# Antibody Fv substitutions against an AraC-type domain

The target is an AraC-type arabinose-binding/dimerisation domain-containing protein from Actinomycetes.

Target sequence, possibly a single domain: MLIRLDDPPAVANVGVGVHGTTGLRDVFELPDLWQLHLYGYAAELTVGDTTHAIRPGRVSLIPPGARVEYRYRGRSEHLYAHFSAPGRARRAAYP

Starting Fv, numbered sequentially along its heavy (H:) and light (L:) chains, with prefixes reserved for binder residues: VH: QVQLQQSGAELVKPGASVKLSCKASGYTDTDDVIQWVKQRPGQGLEWIGEIVTGNGNTNYNQKFKGKATLTVDTSSSTAYMQLSSLTSEDSAVYYCANIFFLDNYWGQGTTLTVSS VL: DVVMTQTPLSLPVSLGDQASISCRSSQSLERSFGINYLHWYLQKPGQSPKLLIYKASKRYSGVPDRFSGSGSGTDFTLKISRVEAEDLGVYFCSQDDYLPITFGGGTKLEIK

In silico complex, binder last:
């Protein structure tokens, strides 16, 4: 059986993000990019009406077009990668 | 189930310092945010500050800077609040709590009496 | 600091009455997705505060449905549809959208 390989994601940005120094919250939305975060802090992440705990060492993967809100408790540092994924045929099935 | 167990009542003299403890037990994330709250009769509830147990980050109510010092010992899952230069205005019940993540865990409170 | 103003300070009731408590914040507590970071607690004599309503209108686990919260922005209301003896105590609102976290002055629910 042959295994097909998808095209690799195109990385747009990588780096270290620092938040929570001038304000205790941020709202983000990247309409065309996936967001991978590796967190070094404790915070609250809200997507829709669902709240998630952020902890050092946790990872999140946020799809394009998702609007998210972070509530920080001081200086908050994370590693990030923003990327596009070609051929996203895996759009969620509607119930 | 997480529980927050606070140290026992304290009777101290003006000018002294005291260190109150708040030990977490049960299953818990090591990176909780522990809040400290003061309650005097007739004064309501005052937020003193908070400490992130995983990295020691603190936020203080400006009113309590210089009065309160928050620390944590991660090996024992214990948060501490030191109150310095005590006066009768510091007599109160002090709570530790975890309320940022909607966990709704409050310690039982520690009564501090500063008696001249 | 965000000032939280509760009214009334004392609310005498008969068992079975409806009770209504108001909380007003000096700044809007409404954020993304229409979420309001306003919470309601009950403190019974000799006990620690217990969460009743979070994010303005959501009941905490185990809280009877006779408790309801409403409001948005700067104006919030806690209602008890039929007061029972176990509901007596001091109610306070709080906000945790801004630091320092601040609390209302409290409303004592007591028997007439």
């Amino acid at each position: 059986m042959l295994i097909r390989l998808d095209d690799p994601p195109a990385v747009a940005n990588v780096g270290v993000g620092v938040h929570g120094t001038t304000g205790l919250r941020d709202v983000f939305e990247l309409p065309d990019l996936w967001q991978l975060h590796l967190y070094g802090y404790a915070a609250e992440l809200t997507v829709g009406d669902t709240t998630h705990a952020i902890r050092p060492g946790r990872v999140s993967l946020i799809p394009p077009g998702a609007r998210v809100e972070y509530r920080y408790r001081g200086r908050s540092e994370h590693l990030y990668a923003h990327f596009s994924a070609p051929g996203r045929a895996r759009r969620a099935a509607y119930p | 189930q997480v529980q927050l167990q606070q140290s026992g009542a304290e009777l101290v003299k003006p000018g002294a310092s005291v260190k109150l403890s708040c030990k977490a037990s049960g299953y818990t994330d090591t990176d909780d945010v522990i809040q400290w709250v003061k309650q005097r009769p007739g004064q309501g509830l005052e937020w003193i500050g908070e400490i992130v147990t995983g990295n020691g980050n603190t936020n203080y109510n400006q009113k309590f800077k210089g009065k309160a010092t928050l620390t944590v010992d991660t090996s024992s899952s214990t948060a501490y609040m030191q109150l310095s230069s005590l006066t009768s205005e510091d007599s109160a019940v002090y709570y530790c709590a975890n309320i940022f993540f909607l966990d709704n865990y409050w310690g039982q409170g520690t009564t501090l009496t500063v008696s001249s | 600091d965000v000032v939280m103003t509760q009214t009334p300070l004392s609310l005498p009731v008969s068992l079975g009455d409806q009770a209504s408590i108001s909380c007003r914040s000096s700044q809007s507590l409404e954020r993304s997705f229409g979420i309001n970071y306003l919470h309601w607690y009950l403190q019974k004599p000799g006990q620690s505060p217990k969460l009743l309503i979070y994010k303005a209108s959501k009941r905490y686990s185990g809280v009877p449905d006779r408790f309801s919260g409403s409001g948005s922005g700067t104006d919030f209301t806690l209602k008890i549809s039929r007061v029972e003896a176990e509901d007596l105590g001091v109610y306070f609102c709080s906000q945790d959208d801004y630091l320092p976290i601040t609390f209302g002055g409290g409303t004592k629910l007591e028997i007439k």

All structures and binding outcomes here come from computation, and none has been measured.

## Round 1: L:L99F

The binder bearing L:L99F is predicted to engage the target about as tightly as the starting design, which remains the incumbent. In CDR-L3, leucine packs against target L24, and the larger phenylalanine also reaches R73. The extra contact brings no evident benefit.

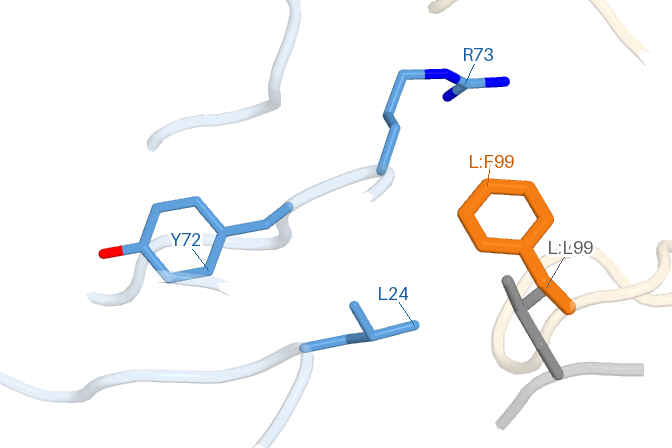
L:L99F beside target L24, Y72 and R73, with the old side chain gray, the new one orange and target residues blue. In every panel, a dashed line is a polar contact in that particular model; the description keeps to bonds found in a majority of the models.

## Round 2: H:E50Q, L:L99F, L:I101D

The modelled interaction suffers with H:E50Q, L:L99F and L:I101D, and the incumbent stays. H:E50 in CDR-H2 forms a salt bridge with target R73, which neutral glutamine cannot do, while L:I101 has no stable contact to lose. The variant yields no reliable pose, so lost charge pairing is only a suspicion.

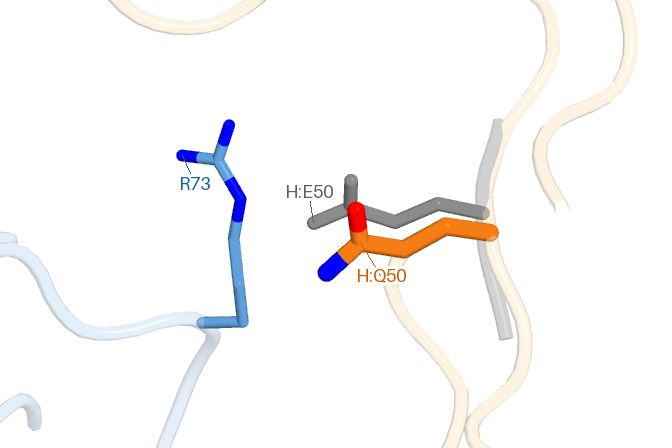
H:E50Q near target R73, with the variant laid onto the earlier design's pose.

## Round 3: H:N57S, L:S32R, L:Y37D, L:D96S

With H:N57S, L:S32R, L:Y37D and L:D96S, the binder is expected to bind less strongly, and the set is dropped. L:Y37 packs against target R71, and L:D96 pairs with its charge. H:N57 and L:S32 only graze the target. Disturbing both R71 partners is a plausible cost, but no dependable pose emerges to check this.

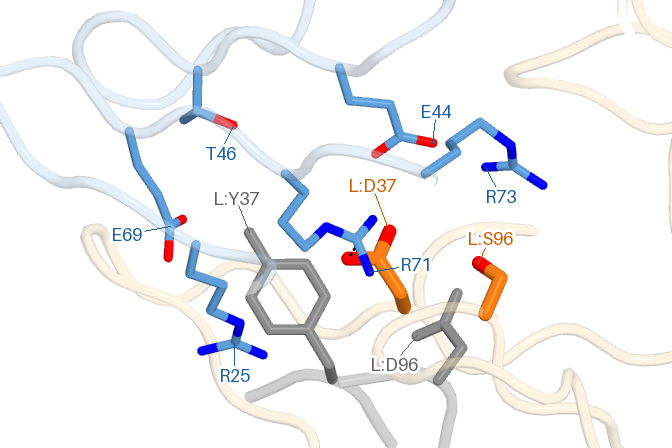
L:Y37D and L:D96S among target R25, E44, T46, E69, R71 and R73.

## Round 4: L:S32G, L:K55S, L:D97E, L:L99I

Under L:S32G, L:K55S, L:D97E and L:L99I, computed affinity decreases, so none is kept. In the incumbent, L:K55 hydrogen-bonds to target T51, L:D97 pairs with R25 and L:L99 rests on L24. Even conservative changes alter reach and shape, but the variant's placement is too uncertain to assign blame.

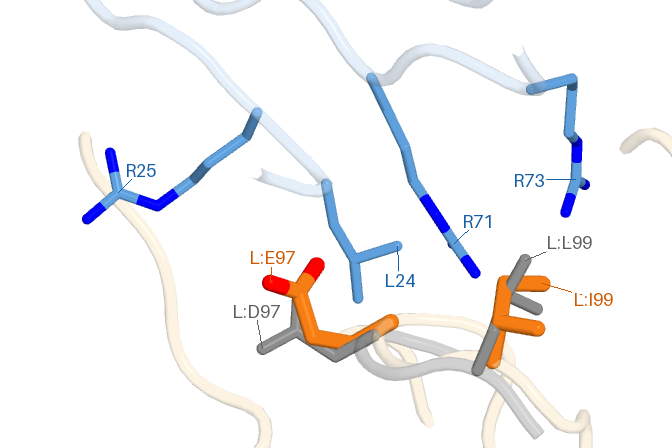
L:D97E and L:L99I near target L24, R25, R71 and R73.

## Round 5: H:E50Q

When H:E50Q is applied alone, predicted binding goes down and the incumbent holds. No trustworthy pose results. Glutamine keeps roughly the size of glutamate without its charge, which suggests that this design depends on the salt bridge to target R73.

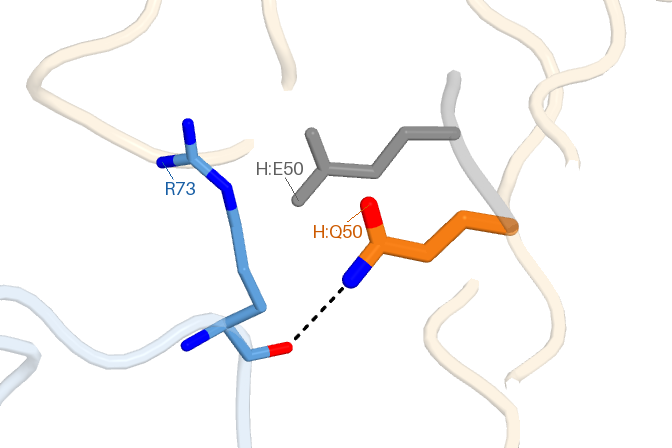
H:E50Q beside target R73.

## Round 6: L:F33P, L:Y37S, L:D97E, L:L99I

Together, L:F33P, L:Y37S, L:D97E and L:L99I make for a worse predicted binder and are discarded. CDR-L1 loses two aromatic rings: L:F33, which covers target T46, G48 and R67, and L:Y37, which lies against R71. Lost packing may be responsible, although the pose is unresolved and the two CDR-L3 changes also accompanied the decline in round 4.

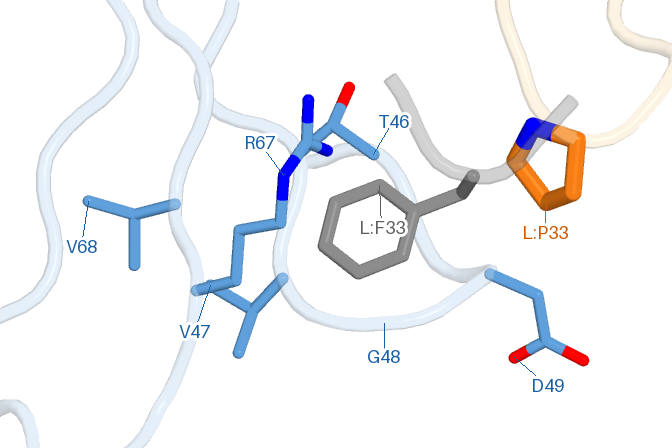
L:F33P near target T46, V47, G48, D49, R67 and V68.

## Round 7: H:T30V, H:V52Q, L:L99F

The binder bearing H:T30V, H:V52Q and L:L99F is predicted to engage the target more tightly and becomes the incumbent. H:V52 only brushes target A42 and R73, whereas the longer, polar glutamine packs on A42 and hydrogen-bonds to its backbone. L:F99 again reaches R73, and H:30 makes no lasting contact either way. Since L:L99F alone changed little, H:V52Q is the likeliest contributor, though it is not isolated.

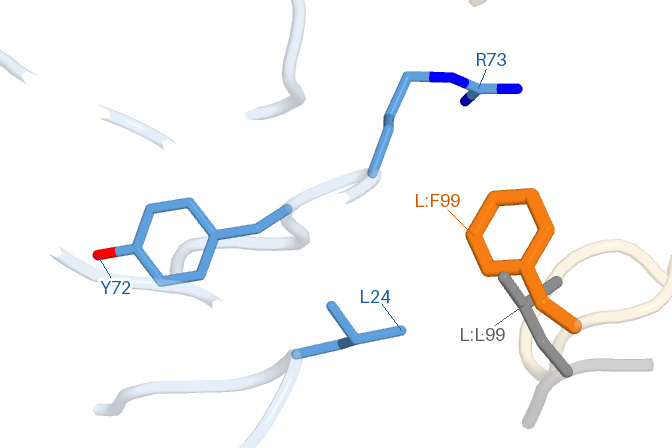
L:L99F with target L24, Y72 and R73.

## Round 8: H:D29F

The modelled interaction is essentially unaffected by H:D29F, which is not retained. This CDR-H1 aspartate pairs with target R55 and R58 in the starting design, but has no stable contact in the incumbent. Phenylalanine finds none either.

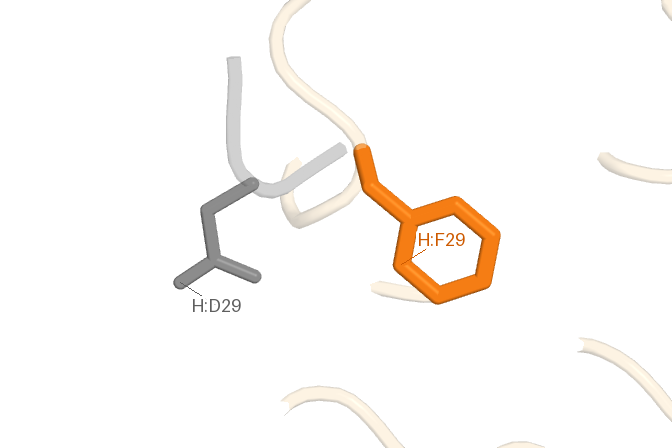
H:D29F, with no target residue close enough to draw.

## Round 9: H:F100M, L:R31L, L:Y37R

With H:F100M, L:R31L and L:Y37R, the binder is expected to bind far less strongly, and the incumbent stands. H:F100 in CDR-H3 spans target A42 to E44, A53, R55 and R73, a footprint that flexible methionine may fill poorly. L:R31L removes a positive charge near R25, but L:Y37R introduces one beside R71. Without a reliable pose, these effects cannot be separated.

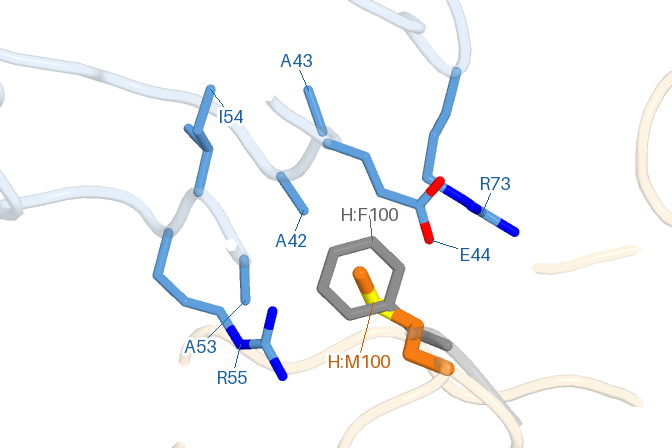
H:F100M among target A42, A43, E44, A53, I54, R55 and R73.

## Round 10: H:F101L, L:Y37F, L:D97M

Under H:F101L, L:Y37F and L:D97M, computed affinity decreases sharply, and all are rejected. H:F101 lies across target E44 and T51 to A53, while L:D97 pairs with both R25 and R71. Losing that ring and that acid probably matters more than losing the L:Y37 hydroxyl, but no credible pose is available to confirm it.

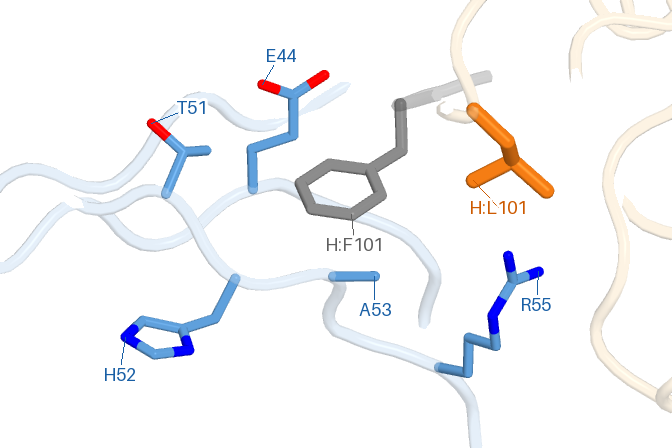
H:F101L near target E44, T51, H52, A53 and R55, with the variant laid onto the earlier design's pose.

## Round 11: L:E30L

When L:E30L is applied, predicted binding stays about flat, leaving the incumbent in place. Neither side chain makes a persistent contact from this CDR-L1 position. Nearby, L:F33 gains target V68 and L:S32 loses a backbone hydrogen bond to E69.

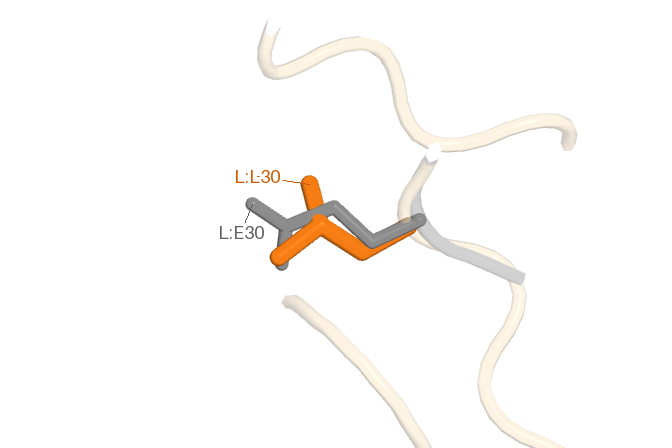
L:E30L, with no target residue within drawing range.

## Round 12: H:V33Y, L:S32Y, L:F33N, L:Y37D

Combined, H:V33Y, L:S32Y, L:F33N and L:Y37D make for a worse predicted binder and are set aside. Both new tyrosines pack against the target, but L:32 gives up its hydrogen bonds to E69, and L:N33 only skims the surface that phenylalanine covered. L:D37 pairs with R71 while sitting near the like-charged E44. CDR-H2 also loses its bonds to the G40 and A42 backbone. The losses apparently outweigh the new contacts.

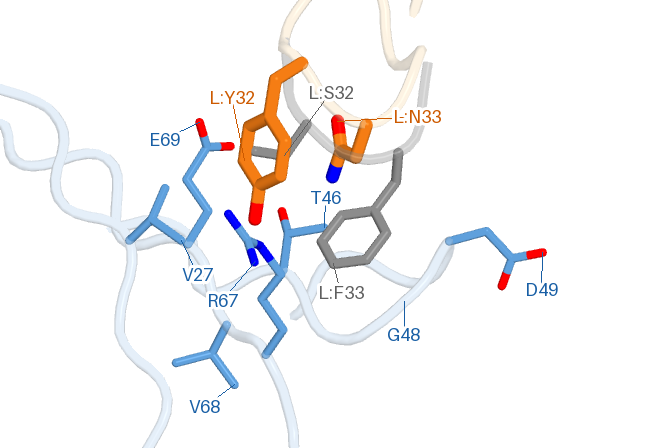
L:S32Y and L:F33N near target V27, T46, G48, D49, R67, V68 and E69.

## Round 13: H:E50Q, H:L102D, L:R31S, L:S32A

The binder bearing H:E50Q, H:L102D, L:R31S and L:S32A is predicted to engage the target more tightly and takes over as incumbent. The pose shifts, with H:Q52 moving from target A42 to G74 and R75. H:Q50 bonds to the R73 backbone, and H:D102, replacing a leucine with no stable contact, takes over the R73 salt bridge despite lying near E44. That handover may explain why H:E50Q is tolerated here, unlike in round 5.

L:R31S removes a like charge beside target R25 and adds a hydrogen bond to E69, while L:A32 keeps only the backbone bond to E69. No single substitution can be credited.

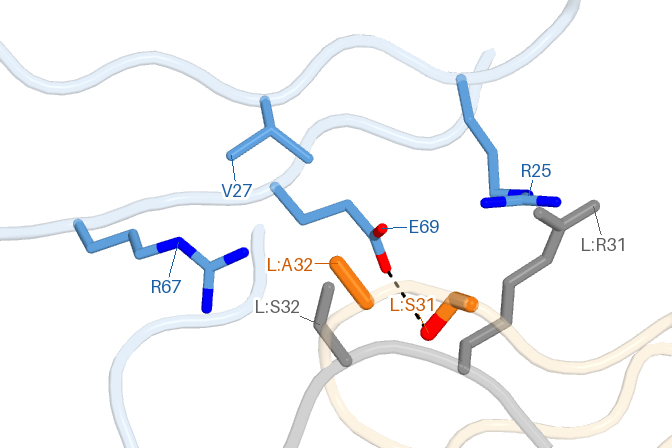
L:S32A and L:R31S beside target R25, V27, R67 and E69.

## Round 14: L:I101D

The modelled interaction benefits from L:I101D, which is carried into the incumbent. Isoleucine makes no lasting contact, whereas aspartate forms a salt bridge with target R73. H:Q50 gains another bond to R73, and H:D32 pairs with R55. Charge pairing is the likely reason, but context matters: this substitution did not rescue H:E50Q in round 2.

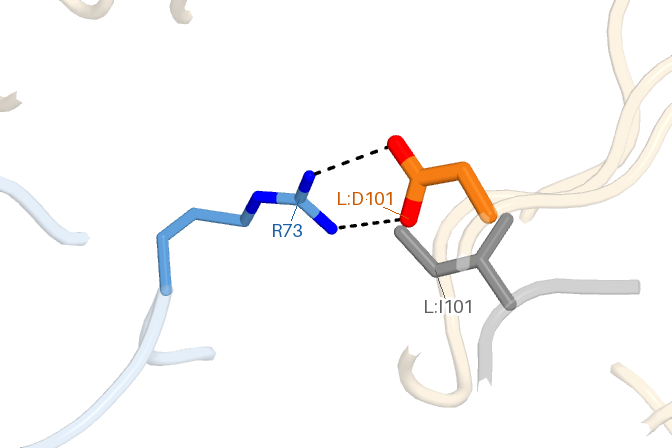
L:I101D beside target R73.

## Round 15: H:I99P

With H:I99P, the binder is expected to bind less strongly, so isoleucine stays. Neither residue contacts the target steadily, and direct contacts do not explain the result. Proline may constrain CDR-H3 just ahead of its two phenylalanines. Elsewhere, H:Q52 trades its bonds to the target A42 and R73 backbone for one to R75.

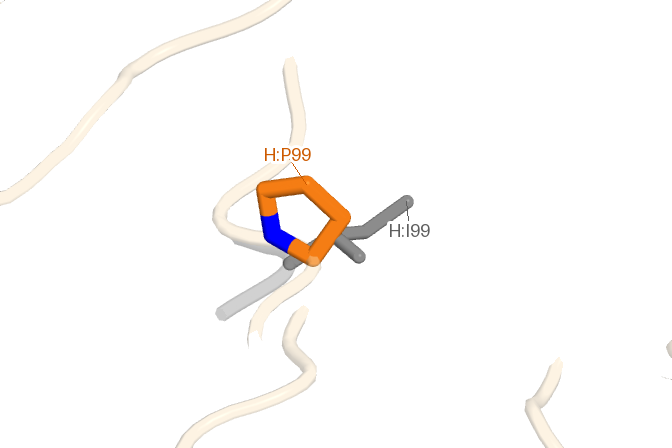
H:I99P, with no target residue near enough to show.

## Round 16: L:E30L

Under L:E30L on this newer background, computed affinity stays roughly put, and so does the incumbent. Glutamate and leucine both merely graze target R25, apparently too lightly for charge to matter.

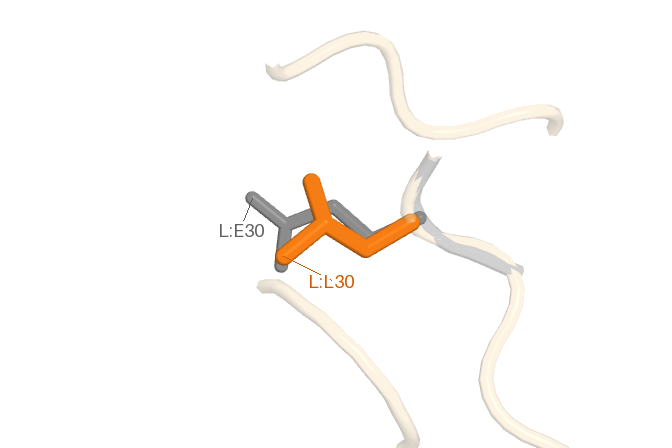
L:E30L, with no target residue close enough to include.

## Round 17: H:V30G, H:D32E, L:Y37W

When H:V30G, H:D32E and L:Y37W are applied, predicted binding stays about flat, and none is adopted. H:30 remains without stable contact, and H:D32E loses the salt bridge to target R55. L:W37 keeps a ring against R71 while trading R25 for E44. The changes may each be minor or may offset one another.

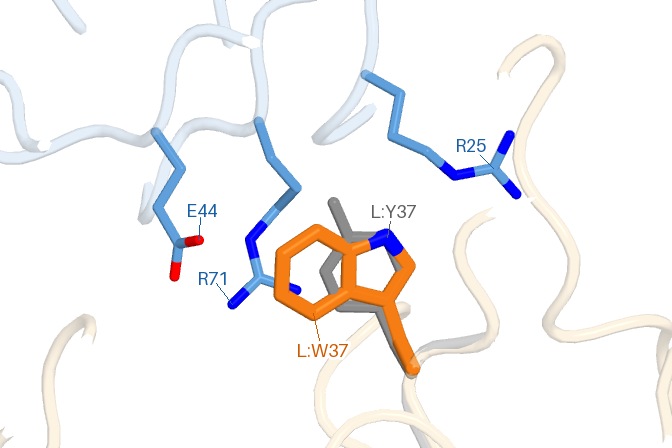
L:Y37W among target R25, E44 and R71.

## The final design

The best design comes from round 14 and carries H:T30V, H:E50Q, H:V52Q, H:L102D, L:R31S, L:S32A, L:L99F and L:I101D. Its predicted binding is far better than that of the starting design, and its interface is modelled with moderate confidence.

Final sequence: VH: QVQLQQSGAELVKPGASVKLSCKASGYTDVDDVIQWVKQRPGQGLEWIGQIQTGNGNTNYNQKFKGKATLTVDTSSSTAYMQLSSLTSEDSAVYYCANIFFDDNYWGQGTTLTVSS VL: DVVMTQTPLSLPVSLGDQASISCRSSQSLESAFGINYLHWYLQKPGQSPKLLIYKASKRYSGVPDRFSGSGSGTDFTLKISRVEAEDLGVYFCSQDDYFPDTFGGGTKLEIK

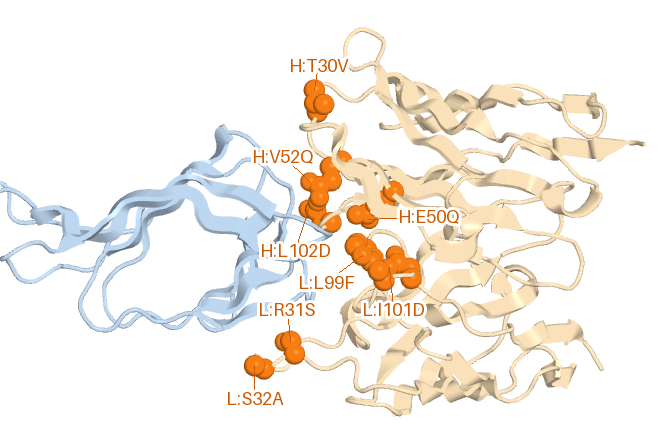
The whole final complex, with the target pale blue, the binder pale orange and side chains that differ from the start as orange spheres.

## What this target wants

The predictions favor acids facing the target's arginines: L:D101 at R73, L:D96 at R71, L:D97 at R25, and H:D32 and H:D103 at R55. R73 has the clearest support from single substitutions, while the H:D32 bridge appears dispensable. H:D102 belongs to a successful combination but shows no steady contact in the final model.

They also favor aromatic rings at H:F100 over target A42, A43 and R55, at H:F101 over E44 and T51 to A53, at L:F33 over T46 and R67 to E69, and at L:37 against R71. Every variant losing one of these rings fares worse, though always alongside other substitutions. Glutamines at H:50 and H:52 bond to exposed target backbone, and small residues at L:31 and L:32 bond to E69.

The models argue against proline at H:99 and against neutralising H:E50 on its own while it supplies the R73 salt bridge. More tentatively, they disfavor positive charge facing R25 or R71. The hydrophobic substitutions tried at H:29 and L:30 offer no predicted gain.